# Side-chain swaps in a minibinder against a Fulvivirga nitrogen regulation protein

The target is nitrogen regulation protein NR from Fulvivirga, possibly a single domain of it.

Target sequence: MNLLNNIKIVIAEDDQFYAESLKKHIKNNLVNGDSNLSFDIRHYSSAKECLNNIEKGTDIMLLDYYLEDSSGQMPYSGTELLKIINSFCEDCKVIIISGQKDQDIAIQLFQIGIYEYIVKDEDTMVRLSATLRRAIRDKILDHYI

Starting binder, a two-helix design of 63 residues: STEKERRKDKEFEELKPMLSVIIDVLGGAVLAAKDGEERERNRARFSAALMAVAAMAKEVRRQ

This is the structural model for those sequences.
């Protein structure tokens, strides 16, 4: 019996400081769990970098929906990016983190198959911790079908 | 079974260079467009190419 013991998390976020705060929060709040889980956390600061390094084995992706390229412009829509990610990552739990509170966009993204939509605000890290614990539990259950 | 999965992994890895070229060339053309009409044309070509690669990746994964 092979236990799922390494969780691959990708952070796609163009704000380097915010990405580091996400990474630190994940390590501080998930590493102290009572499991033997290890985490491989990768950060990509642009959609291009994320897509060039996409792996089908990614378990969880934290994606800024309005991720810009280095030029400050985005040649893709966020839905195009998400569709490519879903096509290459069969079983990735995609969590959107967005500075925009837009119900119509959130509904559209859930129809595409995202796991969760989190608005950037003062409670983001608390919601992220709860969401990640749930997503990890779901990944473990899916592994043992 | 195992040989089928190795073939799928190989086909999947062959799609990544295609995606990279599409992003660099067609995505770059979108960003370099001189006016809005050129940008819209380049955007449509870029979007179509991205969705074609996505469809190929999905088909490889389903086999």
């Amino acid at each position: 019996m092979n236990l799922l013991n390494n969780i691959k998390i990708v952070i796609a976020e163009d704000d380097q400081f915010y990405a580091e705060s996400l990474k630190k929060h994940i390590k501080n709040n998930l590493v102290n769990g009572d499991s033997n889980l290890s985490f491989d956390i990768r950060h990509y600061s642009s959609a291009k970098e994320c897509l060039n390094n996409i792996e089908k084995g990614t378990d969880i992706m934290l994606l800024d929906y309005y991720l810009e390229d280095s030029s400050g412009q985005m040649p893709y829509s966020g839905t195009e990016l998400l569709k490519i990610i879903n096509s290459f990552c069969e079983d990735c739990k995609v969590i959107i983190i967005s500075g925009q509170k837009d119900q119509d966009i959130a509904i559209q993204l859930f129809q595409i198959g995202i796991y969760e939509y989190i608005v950037k605000d003062e409670d983001t890290m608390v919601r992220l911790s709860a969401t990640l614990r749930r997503a990890i539990r779901d990944k473990i259950l899916d592994h043992y079908i | 079974s195992t040989e089928k999965e190795r073939r799928k992994d190989k086909e999947f890895e062959e799609l990544k260079p295609m995606l990279s070229v599409i992003i660099d060339v067609l995505g770059g053309a979108v960003l370099a467009a001189k006016d809005g009409e050129e940008r819209e044309r380049n955007r449509a070509r870029f979007s179509a190419a991205l969705m074609a690669v996505a469809a190929m990746a999905k088909e490889v994964r389903r086999q």

The site spans helices and loops of the target. Its hydrophobic residues include Leu51, Ile54, Pro75, Tyr76, Ile84 and Phe88, with charged Lys48, Lys56, Glu80 and Glu90 around them. All structures and binding effects described here are computed predictions, not measurements.

Each variant is built from, and compared with, the best design so far, called the current lead. Swapped residues always belong to the binder.

## Leu50Asp

Leu50, in helix 2, rests against target Ile84. The Leu50Asp variant will presumably bind far more weakly than the starting design. No reliable complex is modelled, probably because a carboxylate is costly to bury against a hydrocarbon side chain.

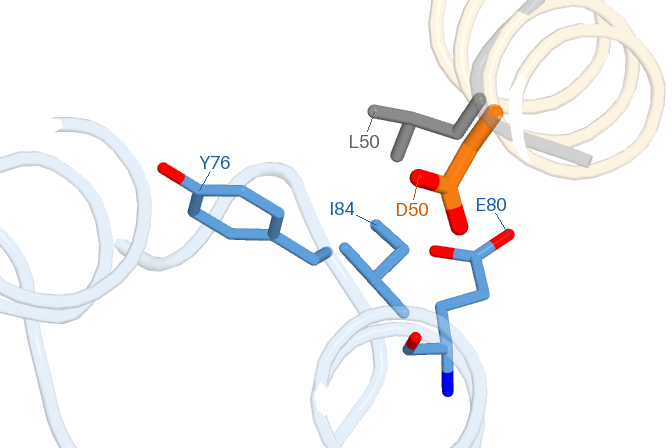
Leu50Asp overlaid on the earlier pose, with the old side chain gray, the new one orange, and target Tyr76, Glu80 and Ile84 blue. These views use one predicted model apiece and draw its polar contacts as dashes; the description keeps to bonds found in a majority of the models.

## Phe12Ser + Met51Asn + Arg61Thr

Phe12 in helix 1 contacts target Lys56 and Phe88. In helix 2, Met51 lies along target Glu80 and Lys83, and Arg61 meets target Glu90. This variant is predicted to be a much worse binder than the current lead, and its placement becomes uncertain. Each replacement is smaller and plausibly gives up contact area, but none can be blamed individually.

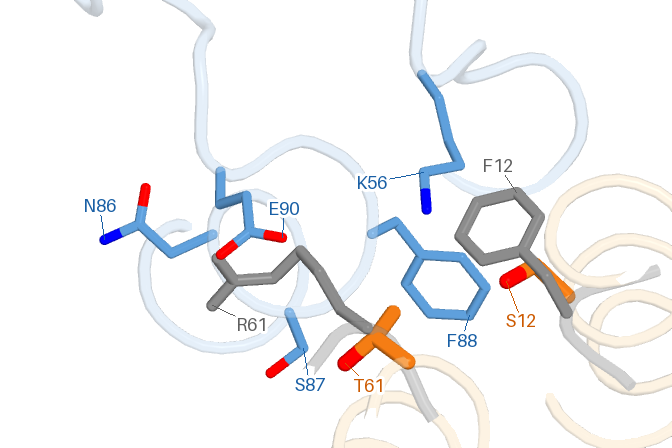
Arg61Thr and Phe12Ser with target Lys56, Asn86, Ser87, Phe88 and Glu90.

## Arg39Ser

Arg39, in helix 2, only grazes target Met74. Here Arg39Ser sharply lowers predicted binding, leaving no dependable binding mode. So slight a contact does not explain the loss.

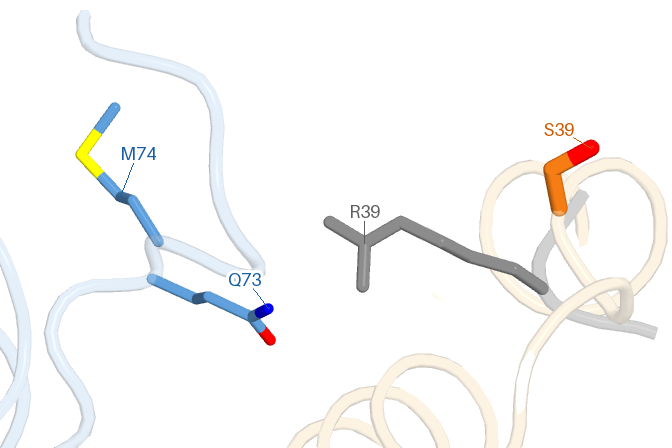
Arg39Ser overlaid on the earlier pose, with target Gln73 and Met74.

## Phe12Trp

Phe12 lies against target Lys56 and Phe88. Phe12Trp is predicted to favor complex formation, and this variant becomes the current lead. Trp12 keeps both neighbors, reaches target Glu55 and hydrogen-bonds to the backbone of Phe88. Binder Arg61 also gains a hydrogen bond to the backbone of target Asn86. The indole probably helps by offering both a broader face and an NH donor that phenylalanine lacks.

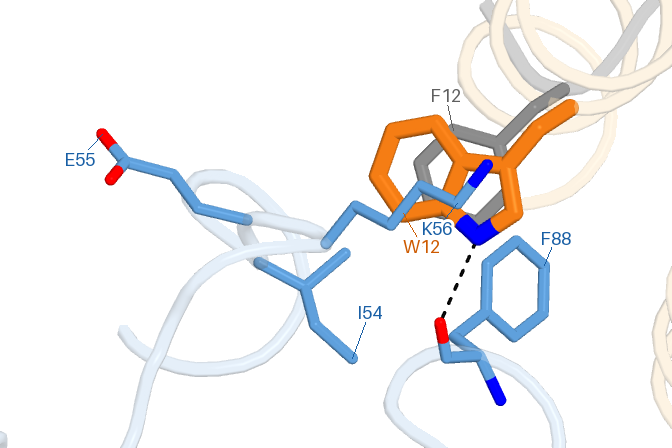
Phe12Trp with target Ile54, Glu55, Lys56 and Phe88.

## Phe46Lys

Phe46, in helix 2, covers target Pro75 and Tyr76. As a result of Phe46Lys, predicted affinity falls steeply, and no convincing complex forms. Proline and tyrosine rings stack well with an aromatic partner, which a flexible, charged lysine presumably cannot replace.

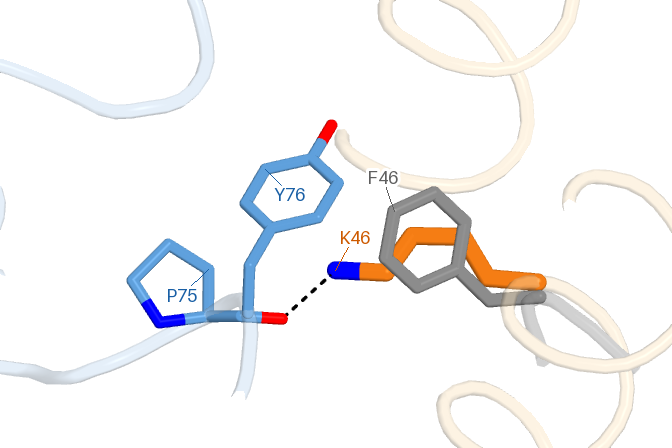
Phe46Lys with target Pro75 and Tyr76.

## Lys10Arg

Lys10, in helix 1, has no lasting contact with the target. The Lys10Arg variant is expected to bind on par with the current lead and is not kept. Arg10 likewise stays clear of the target and preserves the charge, which likely accounts for the tie.

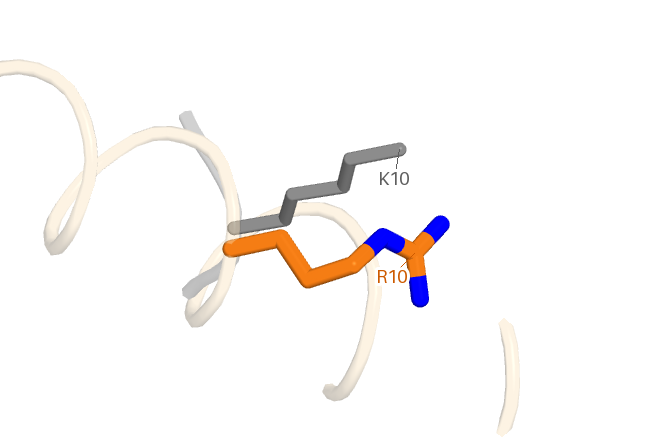
Lys10Arg, with no target residue near enough to be drawn.

## Leu15Arg + Val53Met + Arg61Leu

Leu15 in helix 1 and Val53 in helix 2 both touch target Phe88, while Arg61 contacts target Glu90 and bonds to the Asn86 backbone. The variant is modelled as a far poorer binder than the current lead, without a trustworthy position on the target. Added charge and bulk around Phe88 could be responsible, as could leucine's inability to make the Arg61 hydrogen bond; the effects cannot be separated.

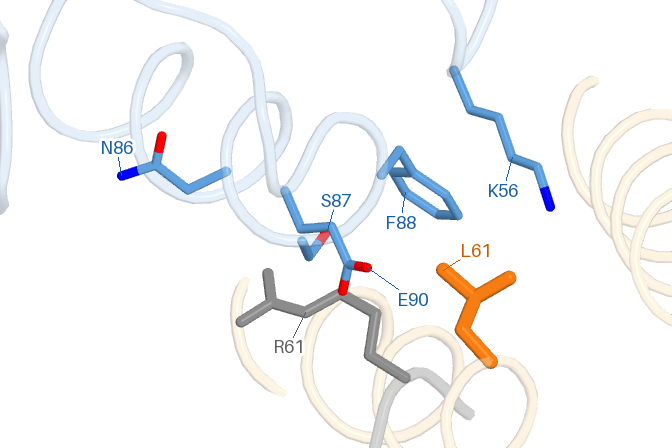
Arg61Leu with target Lys56, Asn86, Ser87, Phe88 and Glu90.

## Gly27Ile + Val30Leu + Ser47Ile

In helix 1, Gly27 skims target Pro75 and Val30 sits against it. Ser47 in helix 2 hydrogen-bonds to target Glu80. Here the swaps greatly lower predicted binding, and the arrangement of the complex is unresolved. All three add bulk, and Ile47 has no hydroxyl for Glu80, so crowding, the missing bond or both may contribute.

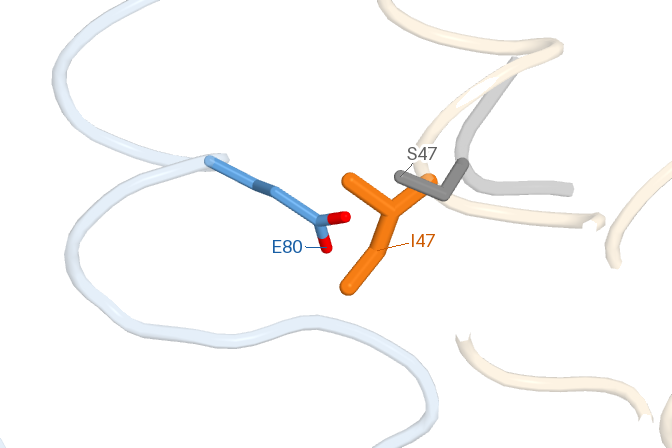
Ser47Ile overlaid on the earlier pose, with target Glu80.

## Trp12Glu

Trp12 contacts target Glu55, Lys56 and Phe88 and bonds to the Phe88 backbone. Trp12Glu is predicted to disfavor complex formation. Glu12 only brushes target Lys56, Ser87 and Phe88. Binder Arg61 leaves target Asn86 and Glu90 and approaches the like charge of Lys56, while binder Lys16 picks up target Phe88. Although glutamate is opposite in charge to Lys56, the position appears to depend more on aromatic surface.

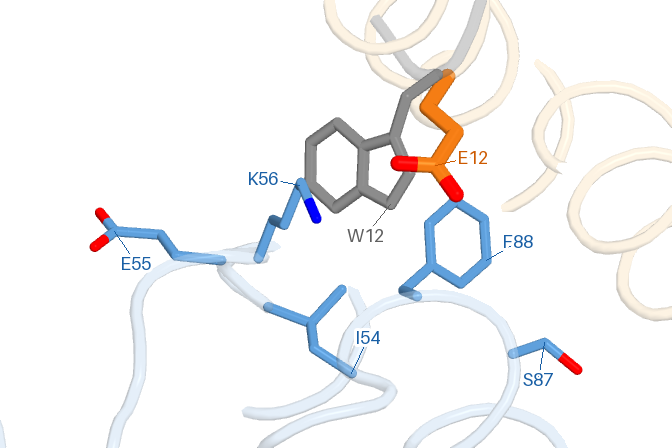
Trp12Glu with target Ile54, Glu55, Lys56, Ser87 and Phe88.

## Asp24Gly

Asp24, in helix 1, forms a salt bridge with target Lys48. As a result of Asp24Gly, computed affinity decreases. Gly24 makes no sustained contact, and binder Lys16 loses its hydrogen bond to the backbone of target Ile54. The missing charge pair is a likely cause, and glycine may also loosen the helix.

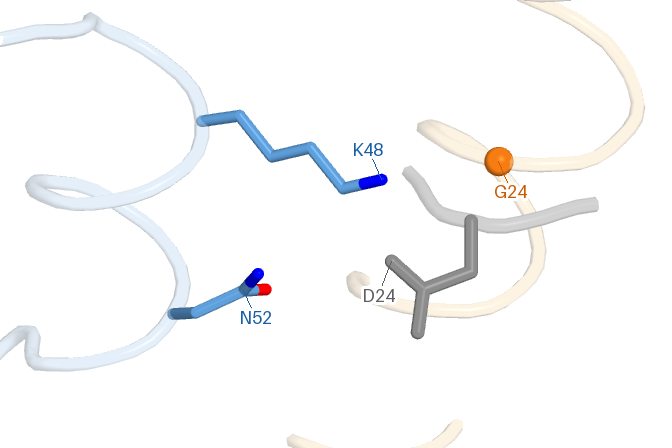
Asp24Gly with target Lys48 and Asn52.

## Lys58Ala

Lys58, in helix 2, makes marginal contact with target Ser87. The Lys58Ala variant will presumably bind about as well as the current lead and is not adopted. Ala58 is just as marginal, and binder Lys16 now leans on target Ile54. The long side chain at position 58 seems dispensable.

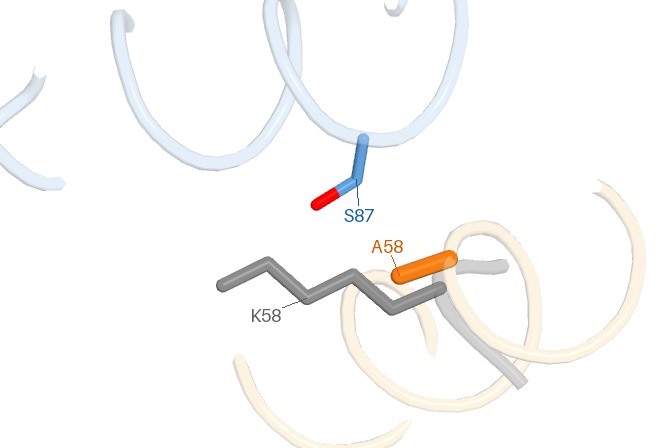
Lys58Ala with target Ser87.

## Lys16Val

Lys16, in helix 1, hydrogen-bonds to the backbone of target Ile54. The Lys16Val variant is predicted to be a much worse binder than the current lead, with no credible docking arrangement. Valine lacks lysine's reach and donor group, and its branched side chain suits helices poorly. The bond alone may not explain the size of the drop, since Asp24Gly also loses it with milder consequences.

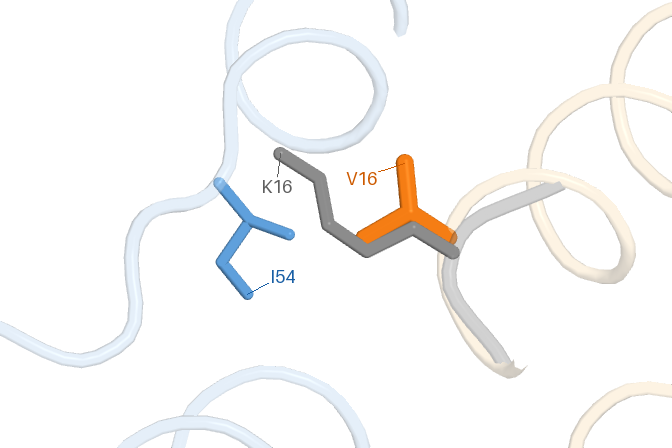
Lys16Val overlaid on the earlier pose, with target Ile54.

## Trp12Phe + Asp24Glu + Leu31Pro

In helix 1, Trp12 engages target Glu55, Lys56 and Phe88, Asp24 pairs with target Lys48, and Leu31 touches target Gln73 and Pro75. Here the combination lowers predicted binding. Phe12 retains only Phe88 and makes no backbone bond, Glu24 preserves the salt bridge, and Pro31 touches only Gln73. The reversal at position 12 could suffice, given the earlier Phe12Trp result, though proline may also distort the helix.

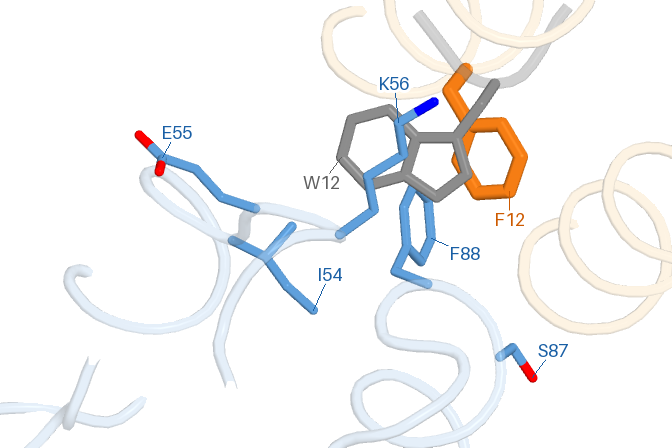
Trp12Phe with target Ile54, Glu55, Lys56, Ser87 and Phe88.

## Glu3Ala

Glu3, near the start of helix 1, has no persistent partner on the target. Glu3Ala likely leaves complex formation essentially unaffected, and the current lead stands. Ala3 is also out of contact, so this charge appears to matter little.

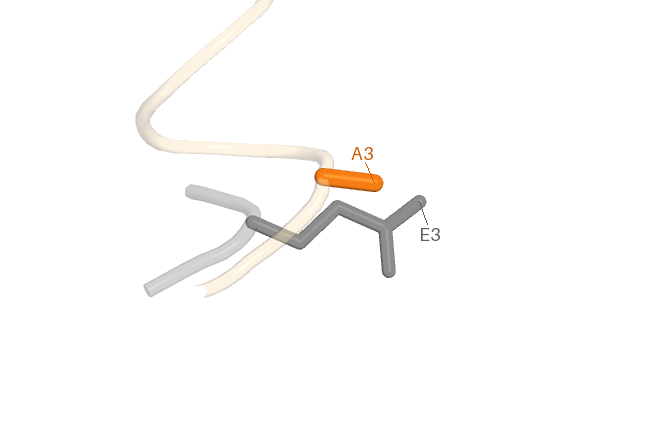
Glu3Ala, with no target residue within drawing range.

## Glu37Arg

Glu37, in helix 2, lies outside the interface. With Glu37Arg, predicted affinity holds, and the swap is not carried forward. Arg37 finds no regular target partner either, which probably explains why charge reversal is tolerated.

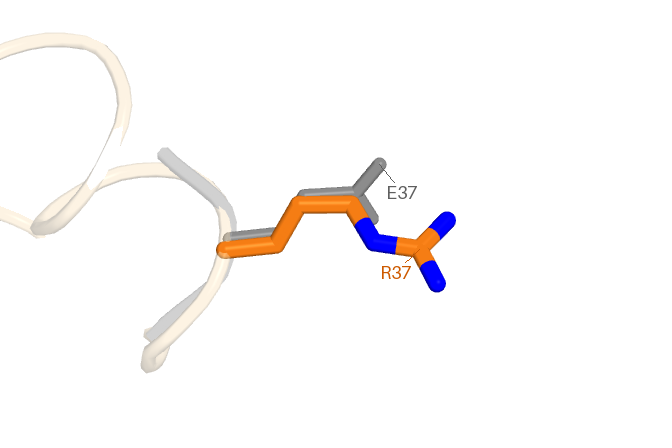
Glu37Arg, with no target residue close enough to appear.

## Glu11Leu + Pro17Lys + Lys58Ala

Glu11 and Pro17 in helix 1 make no consistent target contact, and Lys58 is at the fringe of target Ser87. This variant is expected to bind more strongly than the current lead and replaces it. Leu11 and Lys17 remain off the interface, and Ala58 still grazes Ser87. Elsewhere, binder Lys16 settles against target Ile54 and binder Ala54 against target Ile84.

Lys58Ala alone produces the same Lys16 contact without a predicted gain, so the helix 1 swaps probably contribute. Removing proline could steady the helix beside Lys16, but neither swap is tested separately.

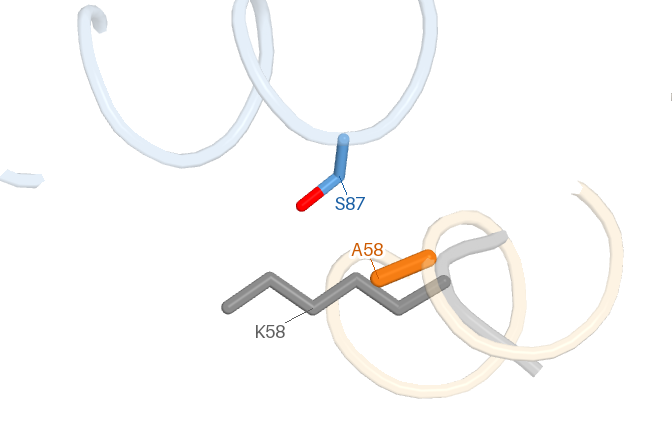
Lys58Ala with target Ser87.

## Final design

The best design overall carries Glu11Leu + Phe12Trp + Pro17Lys + Lys58Ala. Its predicted binding is far better than that of the starting design, and its interface is modelled with confidence.

Final sequence: STEKERRKDKLWEELKKMLSVIIDVLGGAVLAAKDGEERERNRARFSAALMAVAAMAAEVRRQ

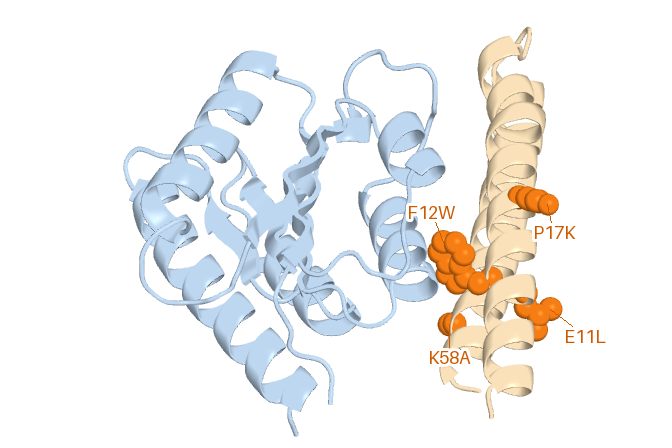
The final complex, with the target pale blue, the binder pale orange and side chains that differ from the start as orange spheres.

## What the target wants from a binder

The predictions favor a hydrophobic center. Binder Trp12 outperforms phenylalanine and glutamate beside target Phe88, apparently by combining a large ring with a backbone hydrogen bond. Binder Phe46 suits target Pro75 and Tyr76, and binder Leu50 suits target Tyr76 and Ile84. Binder Leu15, Leu19, Val53 and Ala57 also surround target Phe88, though none is tested alone.

Around this center, the predictions favor matched polar groups: an acid at binder position 24 for target Lys48, and a long donor such as Lys16 for the target Ile54 backbone. The final model also pairs binder Asp9 with target Lys56, binder Arg43 and Ser47 with target Glu80, and binder Arg61 with target Asn86 and Glu90, although their individual value is not established. Binder Arg39 is best retained despite its slight contact.

The changes to avoid are charged replacements at binder positions 12, 46 and 50, shortening of the polar anchors and, more tentatively, added bulk near target Pro75 and Glu80 or proline within helix 1. Binder positions 3, 10, 37 and 58 accept the swaps tried with little predicted effect.